A binder at this site on the DUF4180 domain-containing protein from Phenylobacterium must accommodate opposite charges and nonpolar surface in close succession. A loop carrying arginine and aspartate adjoins helices that mix glutamate and lysine with leucine, valine and tyrosine, and covering any of these charged groups costs it contact with water.

Target sequence: MSRRPTILSGVPVLVLADLPGRGDATDIVGAALEVGARWIALGADRLPGGFLDLSTGVAGEIAQKCVNYGVGLAVLGDLSAAAERLAPLRDWMRESNRGRHVWFLADEAELAVQLASKAEG

Starting antibody Fv: VH: EVQLVESGGGLVKPGGSLRLSCAASGFTIDGKIMSWVRQTPEKRLEWVATILPNGGKTYFPDSVQGRFTISRDNAKNSLYLQMNSLRAEDTAVYYCARSKYFKYAIPIASWGQGTTVTVSS VL: DIVMTQTPLSLSVTPGQPASISCKSSQSVVSSGGYSELNWYLQKPGQSPQLLIYLASNRASGVPDRFSGSGSGTDFTLKISRVEAEDVGVYYCLQNYTPLLTFGGGTKVEIK

Predicted starting complex, target first:
Amino acid sequence: MSRRPTILSGVPVLVLADLPGRGDATDIVGAALEVGARWIALGADRLPGGFLDLSTGVAGEIAQKCVNYGVGLAVLGDLSAAAERLAPLRDWMRESNRGRHVWFLADEAELAVQLASKAEG
Amino acid sequence: EVQLVESGGGLVKPGGSLRLSCAASGFTIDGKIMSWVRQTPEKRLEWVATILPNGGKTYFPDSVQGRFTISRDNAKNSLYLQMNSLRAEDTAVYYCARSKYFKYAIPIASWGQGTTVTVSS
Amino acid sequence: DIVMTQTPLSLSVTPGQPASISCKSSQSVVSSGGYSELNWYLQKPGQSPQLLIYLASNRASGVPDRFSGSGSGTDFTLKISRVEAEDVGVYYCLQNYTPLLTFGGGTKVEIK
């Protein structure tokens, strides 16, 4: 777990190389809070099991904890294949990207641009 | 050694206002979840406010919503509770509290010594 | 709001005997990872509350092993295997599953 967040467009972002603890919602949010990060960046290839199947509730709980604790979540990477197979995921990704709490983006560069454009995290 | 020292309590008439302060030492409040919890004369504990990191979202129970405001000053390492429109029911010892991430959990882990607020005509 | 109900309201215990305190929540406080977000605090006479147990069963640093927590879902128990004089005080459960934190009503433990 990184001791220091990465600053992207003036915003402290915890870039997770590996899931903390068991990778549940509290561990993910807790890691960000411990280091003072406002956002969490998590690789699409490092998602907790069940995240992409919205019926499991995994993604929902992570998103809700992020909102509850004031931490944003950025999922970085290519999810186009999963989005083609899973209409609920595709719909959720589209709606989330319009908001201010959970974003599905290609990489850190795109995250930095999005953080700058929204101004408010 | 983590310490939280509350101040600003006193006697106030119903409808009055009071501002509580909490000076933290042994840790930096920046990036931490900070809360106020009060203990009534009947020895019940009641949570009254939480402020999330990064000047973030605040939470209040219905009993104080709209009357109390919580804020932090990271440069002074201090937490504040502004209490307006005070009622007899607000009479209590007010504790400053900090939540800490333990693996899998973010409980309230540290409490101050408390400051007494008495609301009486 | 999640209502936390503690029983009993008070216990009078012979030194060296066990004590058991119940805390029930009005709805589940279990995370997706299977962890119960239920905590126990002790307030000794003249002191501030101190954390005893987090996640229903994990002892905080420095807490003696005579304290144990158990339960899941909505039904939780704190046990003291052999009550000592220093264990006197008021015990509270707290859920932090939601940001709207709620405490149980407290259980006063005394030595008789």

All structures and binding effects described here are computational predictions, not laboratory measurements. H: and L: mark the antibody's heavy and light chains, unprefixed residues belong to the target, and numbering is sequential along each chain. Each trial modifies the reference, the best design so far, and is compared with it.

In trial 1, H:G31->V + L:Y35->W is predicted to destabilize the complex and is discarded. In the reference, H:G31 in CDR-H1 grazes L33, while L:Y35 in CDR-L1 hydrogen-bonds to R22 and lies against R22 and D24. Both replacements add nonpolar bulk, but the variant has no reliable pose from which to identify a cause.

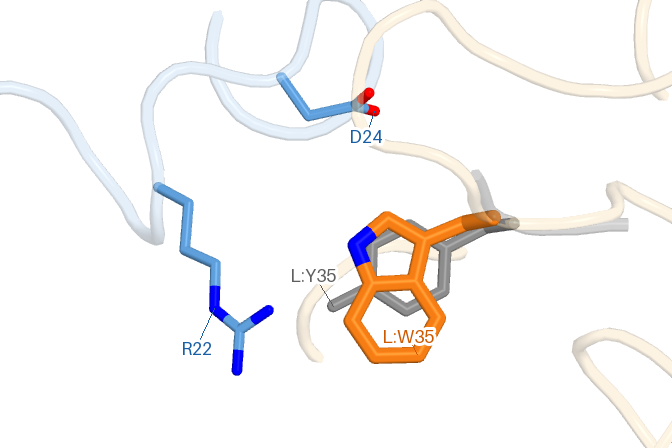
L:Y35->W beside R22 and D24, with the old side chain in gray, the new one in orange and target residues in blue. Only one of the repeated predictions is pictured each time, with dashes for its possible hydrogen bonds; the text goes by what most predictions agree on, which may be fewer bonds.

Trial 2, H:P53->G + L:Y35->V, is expected to hurt binding and is dropped. It removes the CDR-H2 proline that rests on L33 and the tyrosine that bonds to R22. Either loss could matter, although the pose is again too uncertain to interpret.

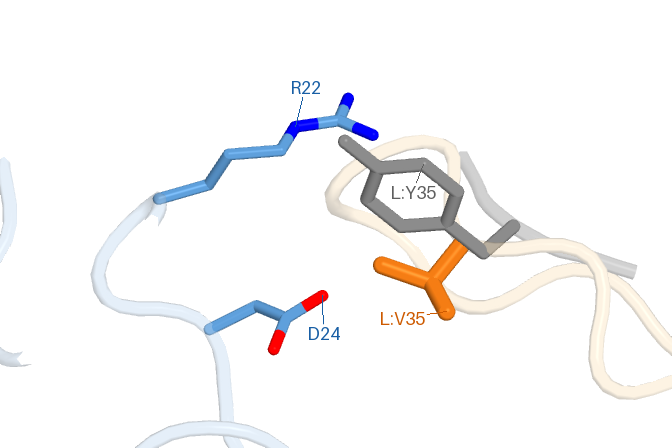
L:Y35->V beside R22 and D24.

Trial 3 makes L:Y35->N alone, which is predicted to stabilize the complex and becomes the reference. The ring's contacts give way to a hydrogen bond with D24. A compact amide that can donate to a carboxylate seems to suit this charged loop better than an aromatic ring.

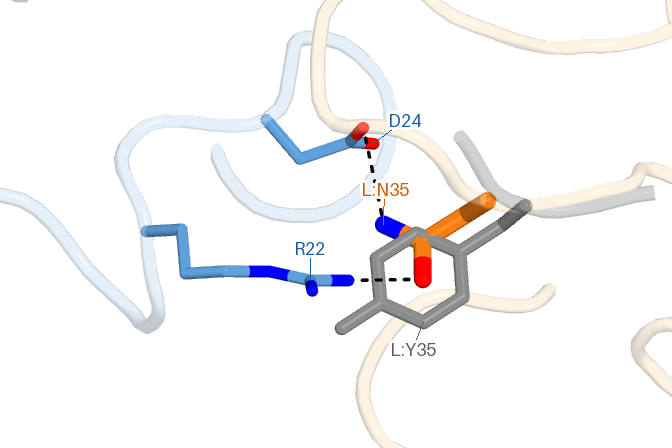
L:Y35->N beside R22 and D24.

In trial 4, H:Y104->G + L:S32->Y is expected to help and is carried forward. CDR-H3 position H:104 loses its packing against G21 and D27 but keeps its backbone bond to D27. In CDR-L1, L:S32 touched V58 and bonded to E61. The tyrosine retains the backbone bond to E61, spreads across G23, D24, A25, V58, E61 and I62, and hydrogen-bonds to the G23 and A25 backbone. Bridging loop and helix plausibly contributes, though neither mutation is isolated.

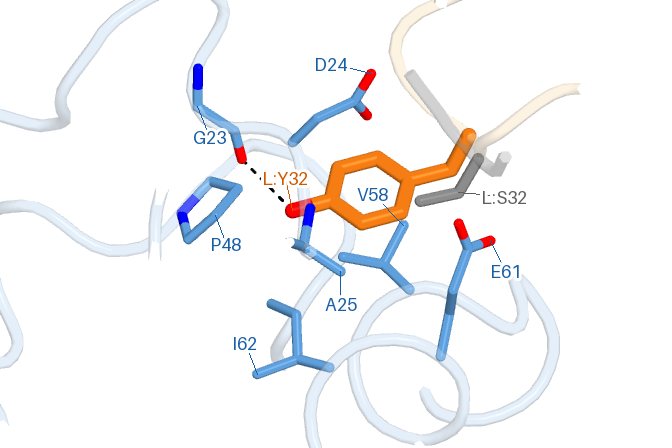
L:S32->Y among G23, D24, A25, P48, V58, E61 and I62.

Trial 5, H:Y59->F + L:E37->Q, leaves predicted stability about the same, so the reference stands. CDR-H2 position H:59 loses its hydroxyl bond to the N68 backbone but still packs there. In CDR-L1, glutamine keeps the bond to T26 and gives up the salt bridge with K65. Both lost interactions appear dispensable in this setting.

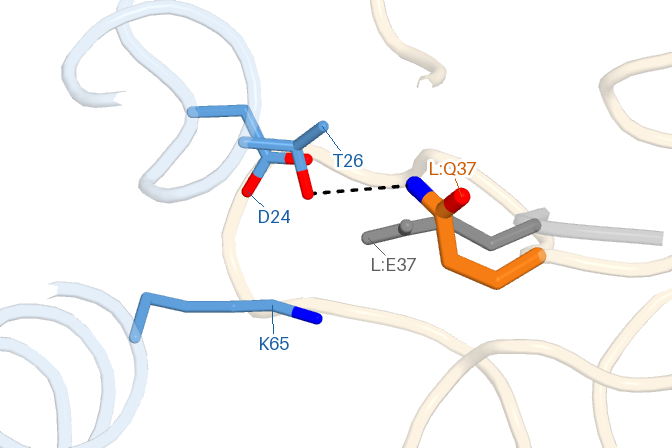
L:E37->Q near D24, T26 and K65.

For trial 6, H:G104->L + L:Y32->L, little change in binding is expected, and the pair is not kept. H:L104 adds packing on D24 and D27. L:L32 lies against G57, V58 and E61 but lacks the tyrosine's bonds to the G23 and A25 backbone, and the bonds from L:S31 to D24 and L:N35 to R22 also disappear. Gains and losses may cancel.

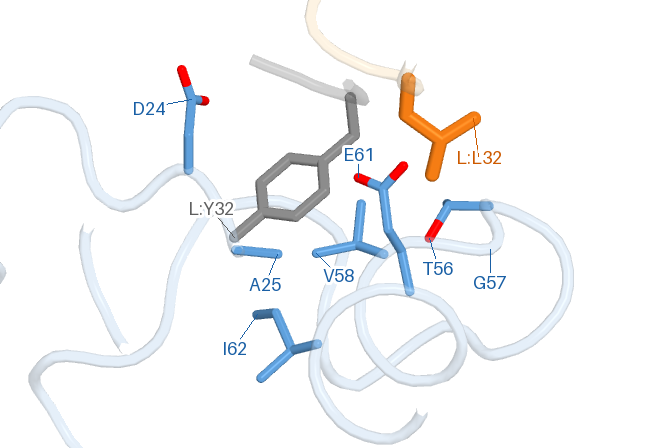
L:Y32->L near D24, A25, T56, G57, V58, E61 and I62.

Trial 7, H:G55->T + L:S31->E, is predicted to stabilize the complex and supplies the new reference. H:55 in CDR-H2 merely shifts a faint contact from R38 to G70. In CDR-L1, L:S31 bonded to D24, whereas glutamate bonds to T26 and the backbone of A25 and T26, and takes over the K65 salt bridge from L:E37. Neighboring L:Y32 and L:G33 gain backbone bonds to D24 and R22, respectively. This network may outweigh repulsion from nearby D24 and E61, although a contribution from the threonine cannot be excluded.

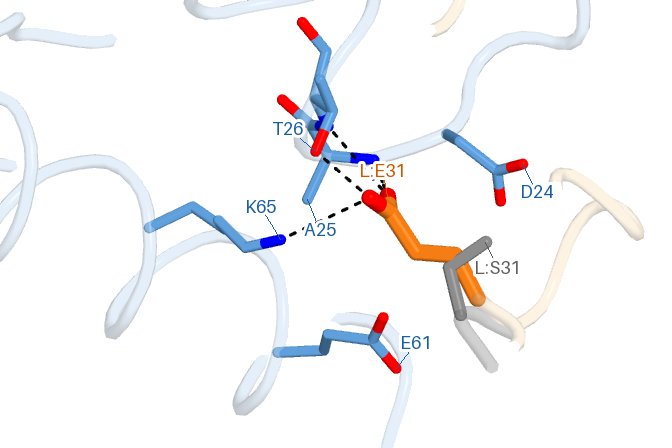
L:S31->E among D24, A25, T26, E61 and K65.

In trial 8, L:G33->S is predicted to be roughly neutral and is not adopted. This CDR-L1 glycine bonds through its backbone to R22 and D24, while serine uses its side chain on D24. L:Y32 swaps its backbone bond from D24 to E61, suggesting an exchange of comparable contacts.

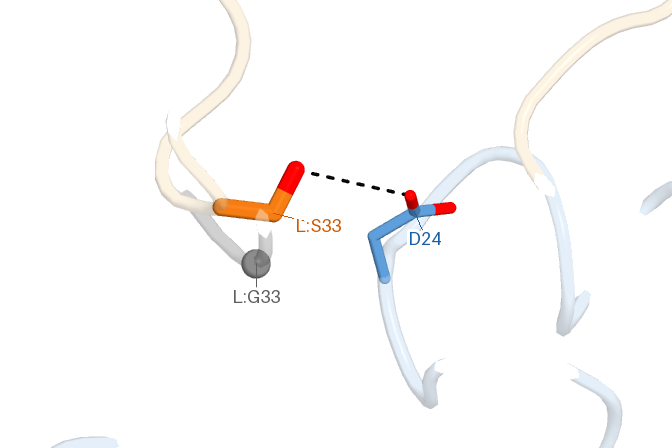
L:G33->S beside D24.

Trial 9, H:Y101->H + L:E31->Y, is expected to hurt, leaving the reference in place. In CDR-H3, histidine preserves the bond to D27 and adds one to E34, but no longer packs on D27. L:Y31 only rests against E61, without the glutamate's hydrogen bonds or salt bridge, and L:Y32 loses contact with G23 and D24. The disrupted light-chain network is the likelier cause.

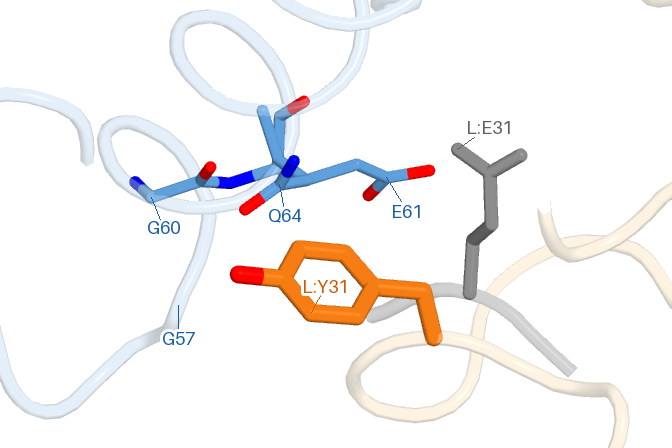
L:E31->Y near G57, G60, E61 and Q64, with the old binder laid onto the new pose.

With H:G31->Q + H:A109->D, trial 10 is predicted to stabilize the complex, and both mutations are retained. H:31 only brushes L33 before and after, and H:109 in CDR-H3 has no persistent target contact in either form. The contacts do not explain the gain.

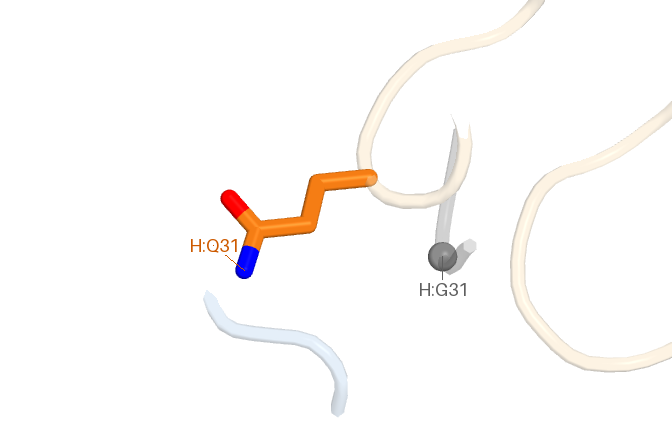
H:G31->Q, with no target residue close enough to be drawn.

Trial 11, H:G104->L + L:E37->A, is predicted to destabilize the complex severely and is discarded. Leucine again packs on D24 and D27, but alanine loses the glutamate's contact with T26, and H:Y59, H:K103 and L:E31 each lose some packing. Since H:L104 was tolerated in trial 6, suspicion falls on the alanine, although the background has changed. Together with trial 5, this suggests that L:37 needs reach or polarity more than charge.

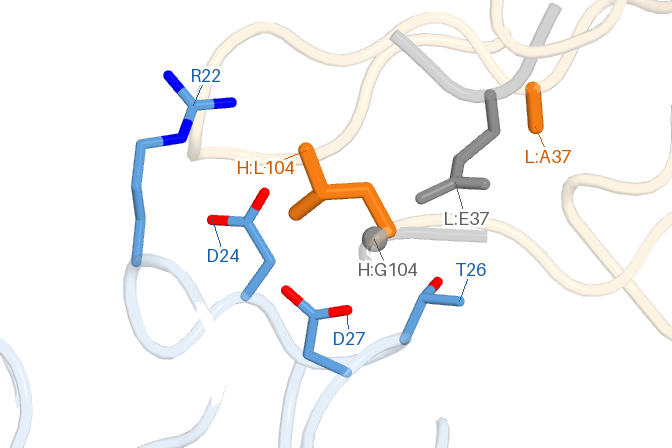
H:G104->L + L:E37->A near R22, D24, T26 and D27.

In trial 12, H:Y59->N + H:Y101->D is expected to hurt greatly and is dropped. H:Y59 packed on N68 and bonded to its backbone, while H:Y101 bonded to D27 and covered D27, G30, A31 and E34. No dependable pose emerges. Losing both rings and placing a carboxylate near two acidic residues are plausible liabilities.

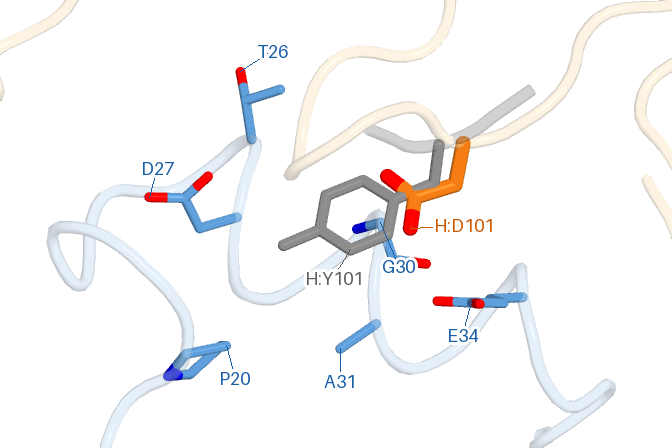
H:Y101->D near P20, T26, D27, G30, A31 and E34.

Trial 13, H:K57->N + L:G33->Q, is predicted to destabilize the complex, so the reference remains. Asparagine loses the CDR-H2 lysine's bond to the V67 backbone. L:Q33 bonds to the R22 backbone and packs on D24, but the glycine's backbone bonds vanish, as do those from L:E31 to the A25 and T26 backbone. The longer side chain may unsettle the fit of CDR-L1.

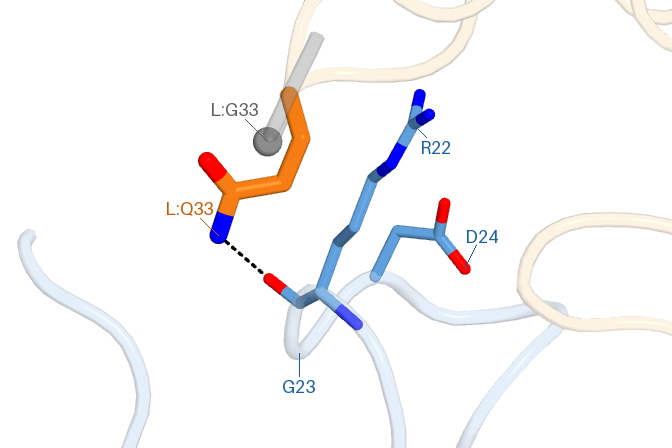
L:G33->Q beside R22, G23 and D24.

Binding is expected to suffer in trial 14, L:E31->M + L:N96->S, which is not kept. L:96 in CDR-L3 stays peripheral. Methionine packs on D24, A25, E61 and K65 but cannot reproduce the glutamate's polar interactions, and L:Y32, L:G33 and L:N35 all lose backbone bonds to D24. Nonpolar packing appears a poor substitute here, even with L:E37 regaining the K65 salt bridge.

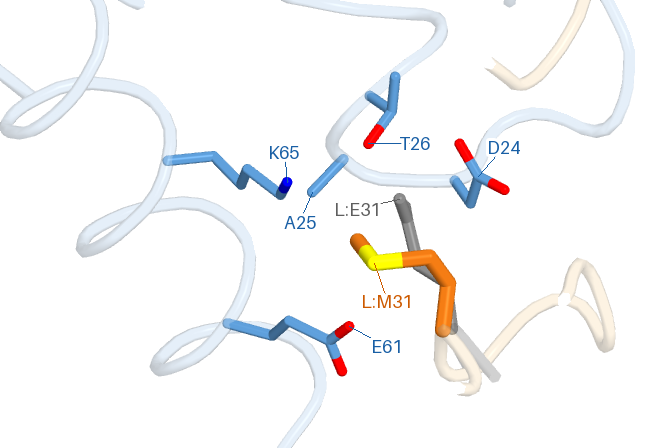
L:E31->M among D24, A25, T26, E61 and K65.

Trial 15, H:K57->L, makes no appreciable difference to predicted stability, and the reference is unchanged. Leucine only skims V67, so the lysine's bond to that backbone seems to contribute little. By inference, L:Q33 is the likelier liability in trial 13.

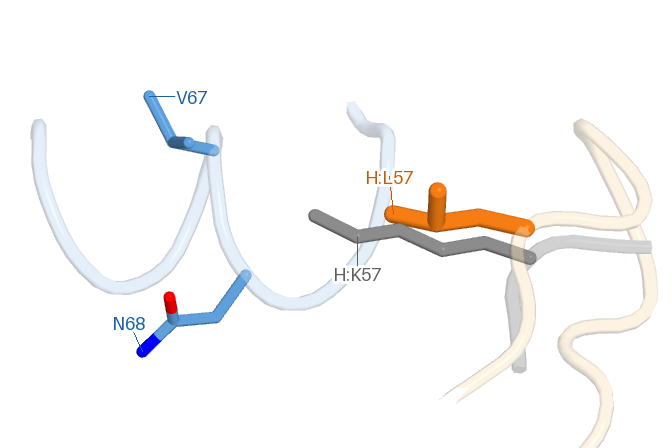
H:K57->L beside V67 and N68.

In trial 16, H:K100->D + H:A105->S + L:G33->S + L:N96->L is expected to help and becomes the reference. In CDR-H3, H:100 comes into faint contact with E34 and H:105 still grazes T26, while L:96 moves its light touch from Y69 to K65. L:S33 now keeps the backbone bonds to R22 and D24 and adds packing and a side-chain bond to the R22 backbone. H:I106 gains packing on Y69, and L:G34 a backbone bond to D24. Because the serine alone was neutral in trial 8, the gain probably depends on the accompanying mutations.

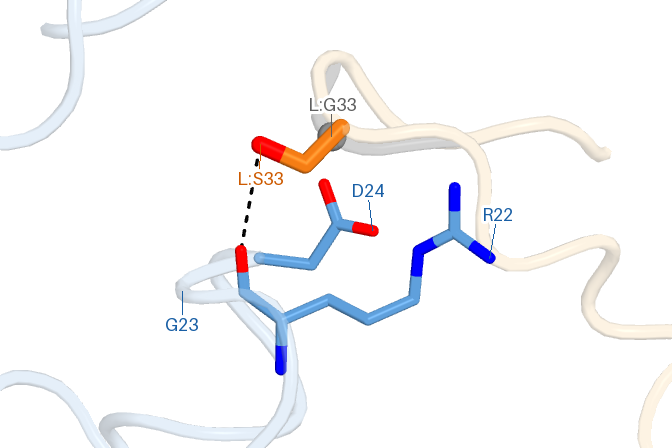
L:G33->S beside R22, G23 and D24.

Trial 17, H:K57->R, is predicted to leave binding much as it was and is not adopted. Arginine preserves both the positive charge and the bond to the V67 backbone, consistent with a tolerant position.

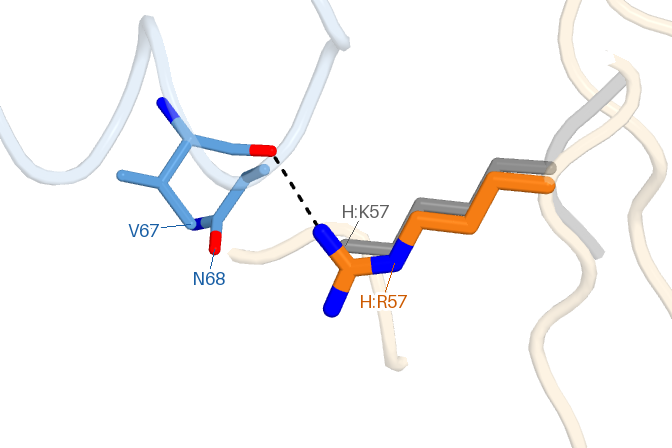
H:K57->R beside V67 and N68.

The best design overall is that of trial 16, which has a confidently modelled interface and is predicted to bind far better than the starting Fv.

Final design: VH: EVQLVESGGGLVKPGGSLRLSCAASGFTIDQKIMSWVRQTPEKRLEWVATILPNTGKTYFPDSVQGRFTISRDNAKNSLYLQMNSLRAEDTAVYYCARSDYFKGSIPIDSWGQGTTVTVSS VL: DIVMTQTPLSLSVTPGQPASISCKSSQSVVEYSGNSELNWYLQKPGQSPQLLIYLASNRASGVPDRFSGSGSGTDFTLKISRVEAEDVGVYYCLQLYTPLLTFGGGTKVEIK

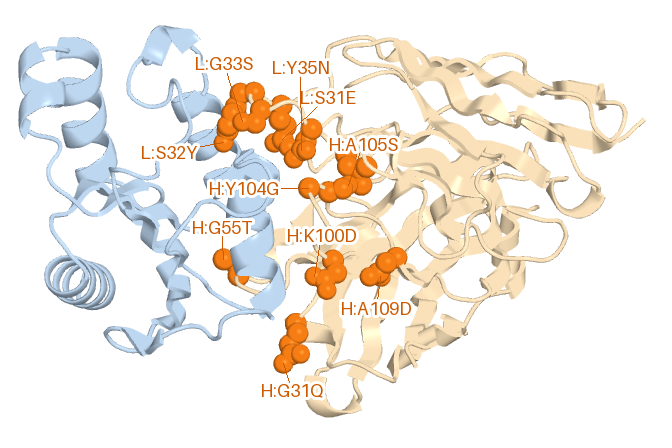
The whole final complex, with the target in pale blue, the binder in pale orange and side chains that differ from the start as orange spheres.

For this target, the predictions favor a CDR-L1 that hydrogen-bonds extensively along R22 to T26, often to or through backbone. The preferred side chains are glutamate at L:31 for T26 and K65, glycine or serine at L:33, asparagine at L:35 for D24, and glutamate or perhaps glutamine at L:37 for T26. L:32 appears to suit a large residue against V58 and E61, with tyrosine also reaching the loop backbone.

On the heavy chain, the predictions favor keeping H:Y101 over D27, G30 and E34 and an aromatic ring at H:59 against N68. H:I33, H:L52 and H:I106 supply nonpolar cover for Y69, though they were never varied, and H:57 accepts lysine, arginine or leucine. The substitutions to avoid, all inferred from paired mutations, are tyrosine or methionine at L:31, glutamine at L:33, tryptophan or valine at L:35, and especially alanine at L:37 or aspartate at H:101 combined with loss of the H:59 ring.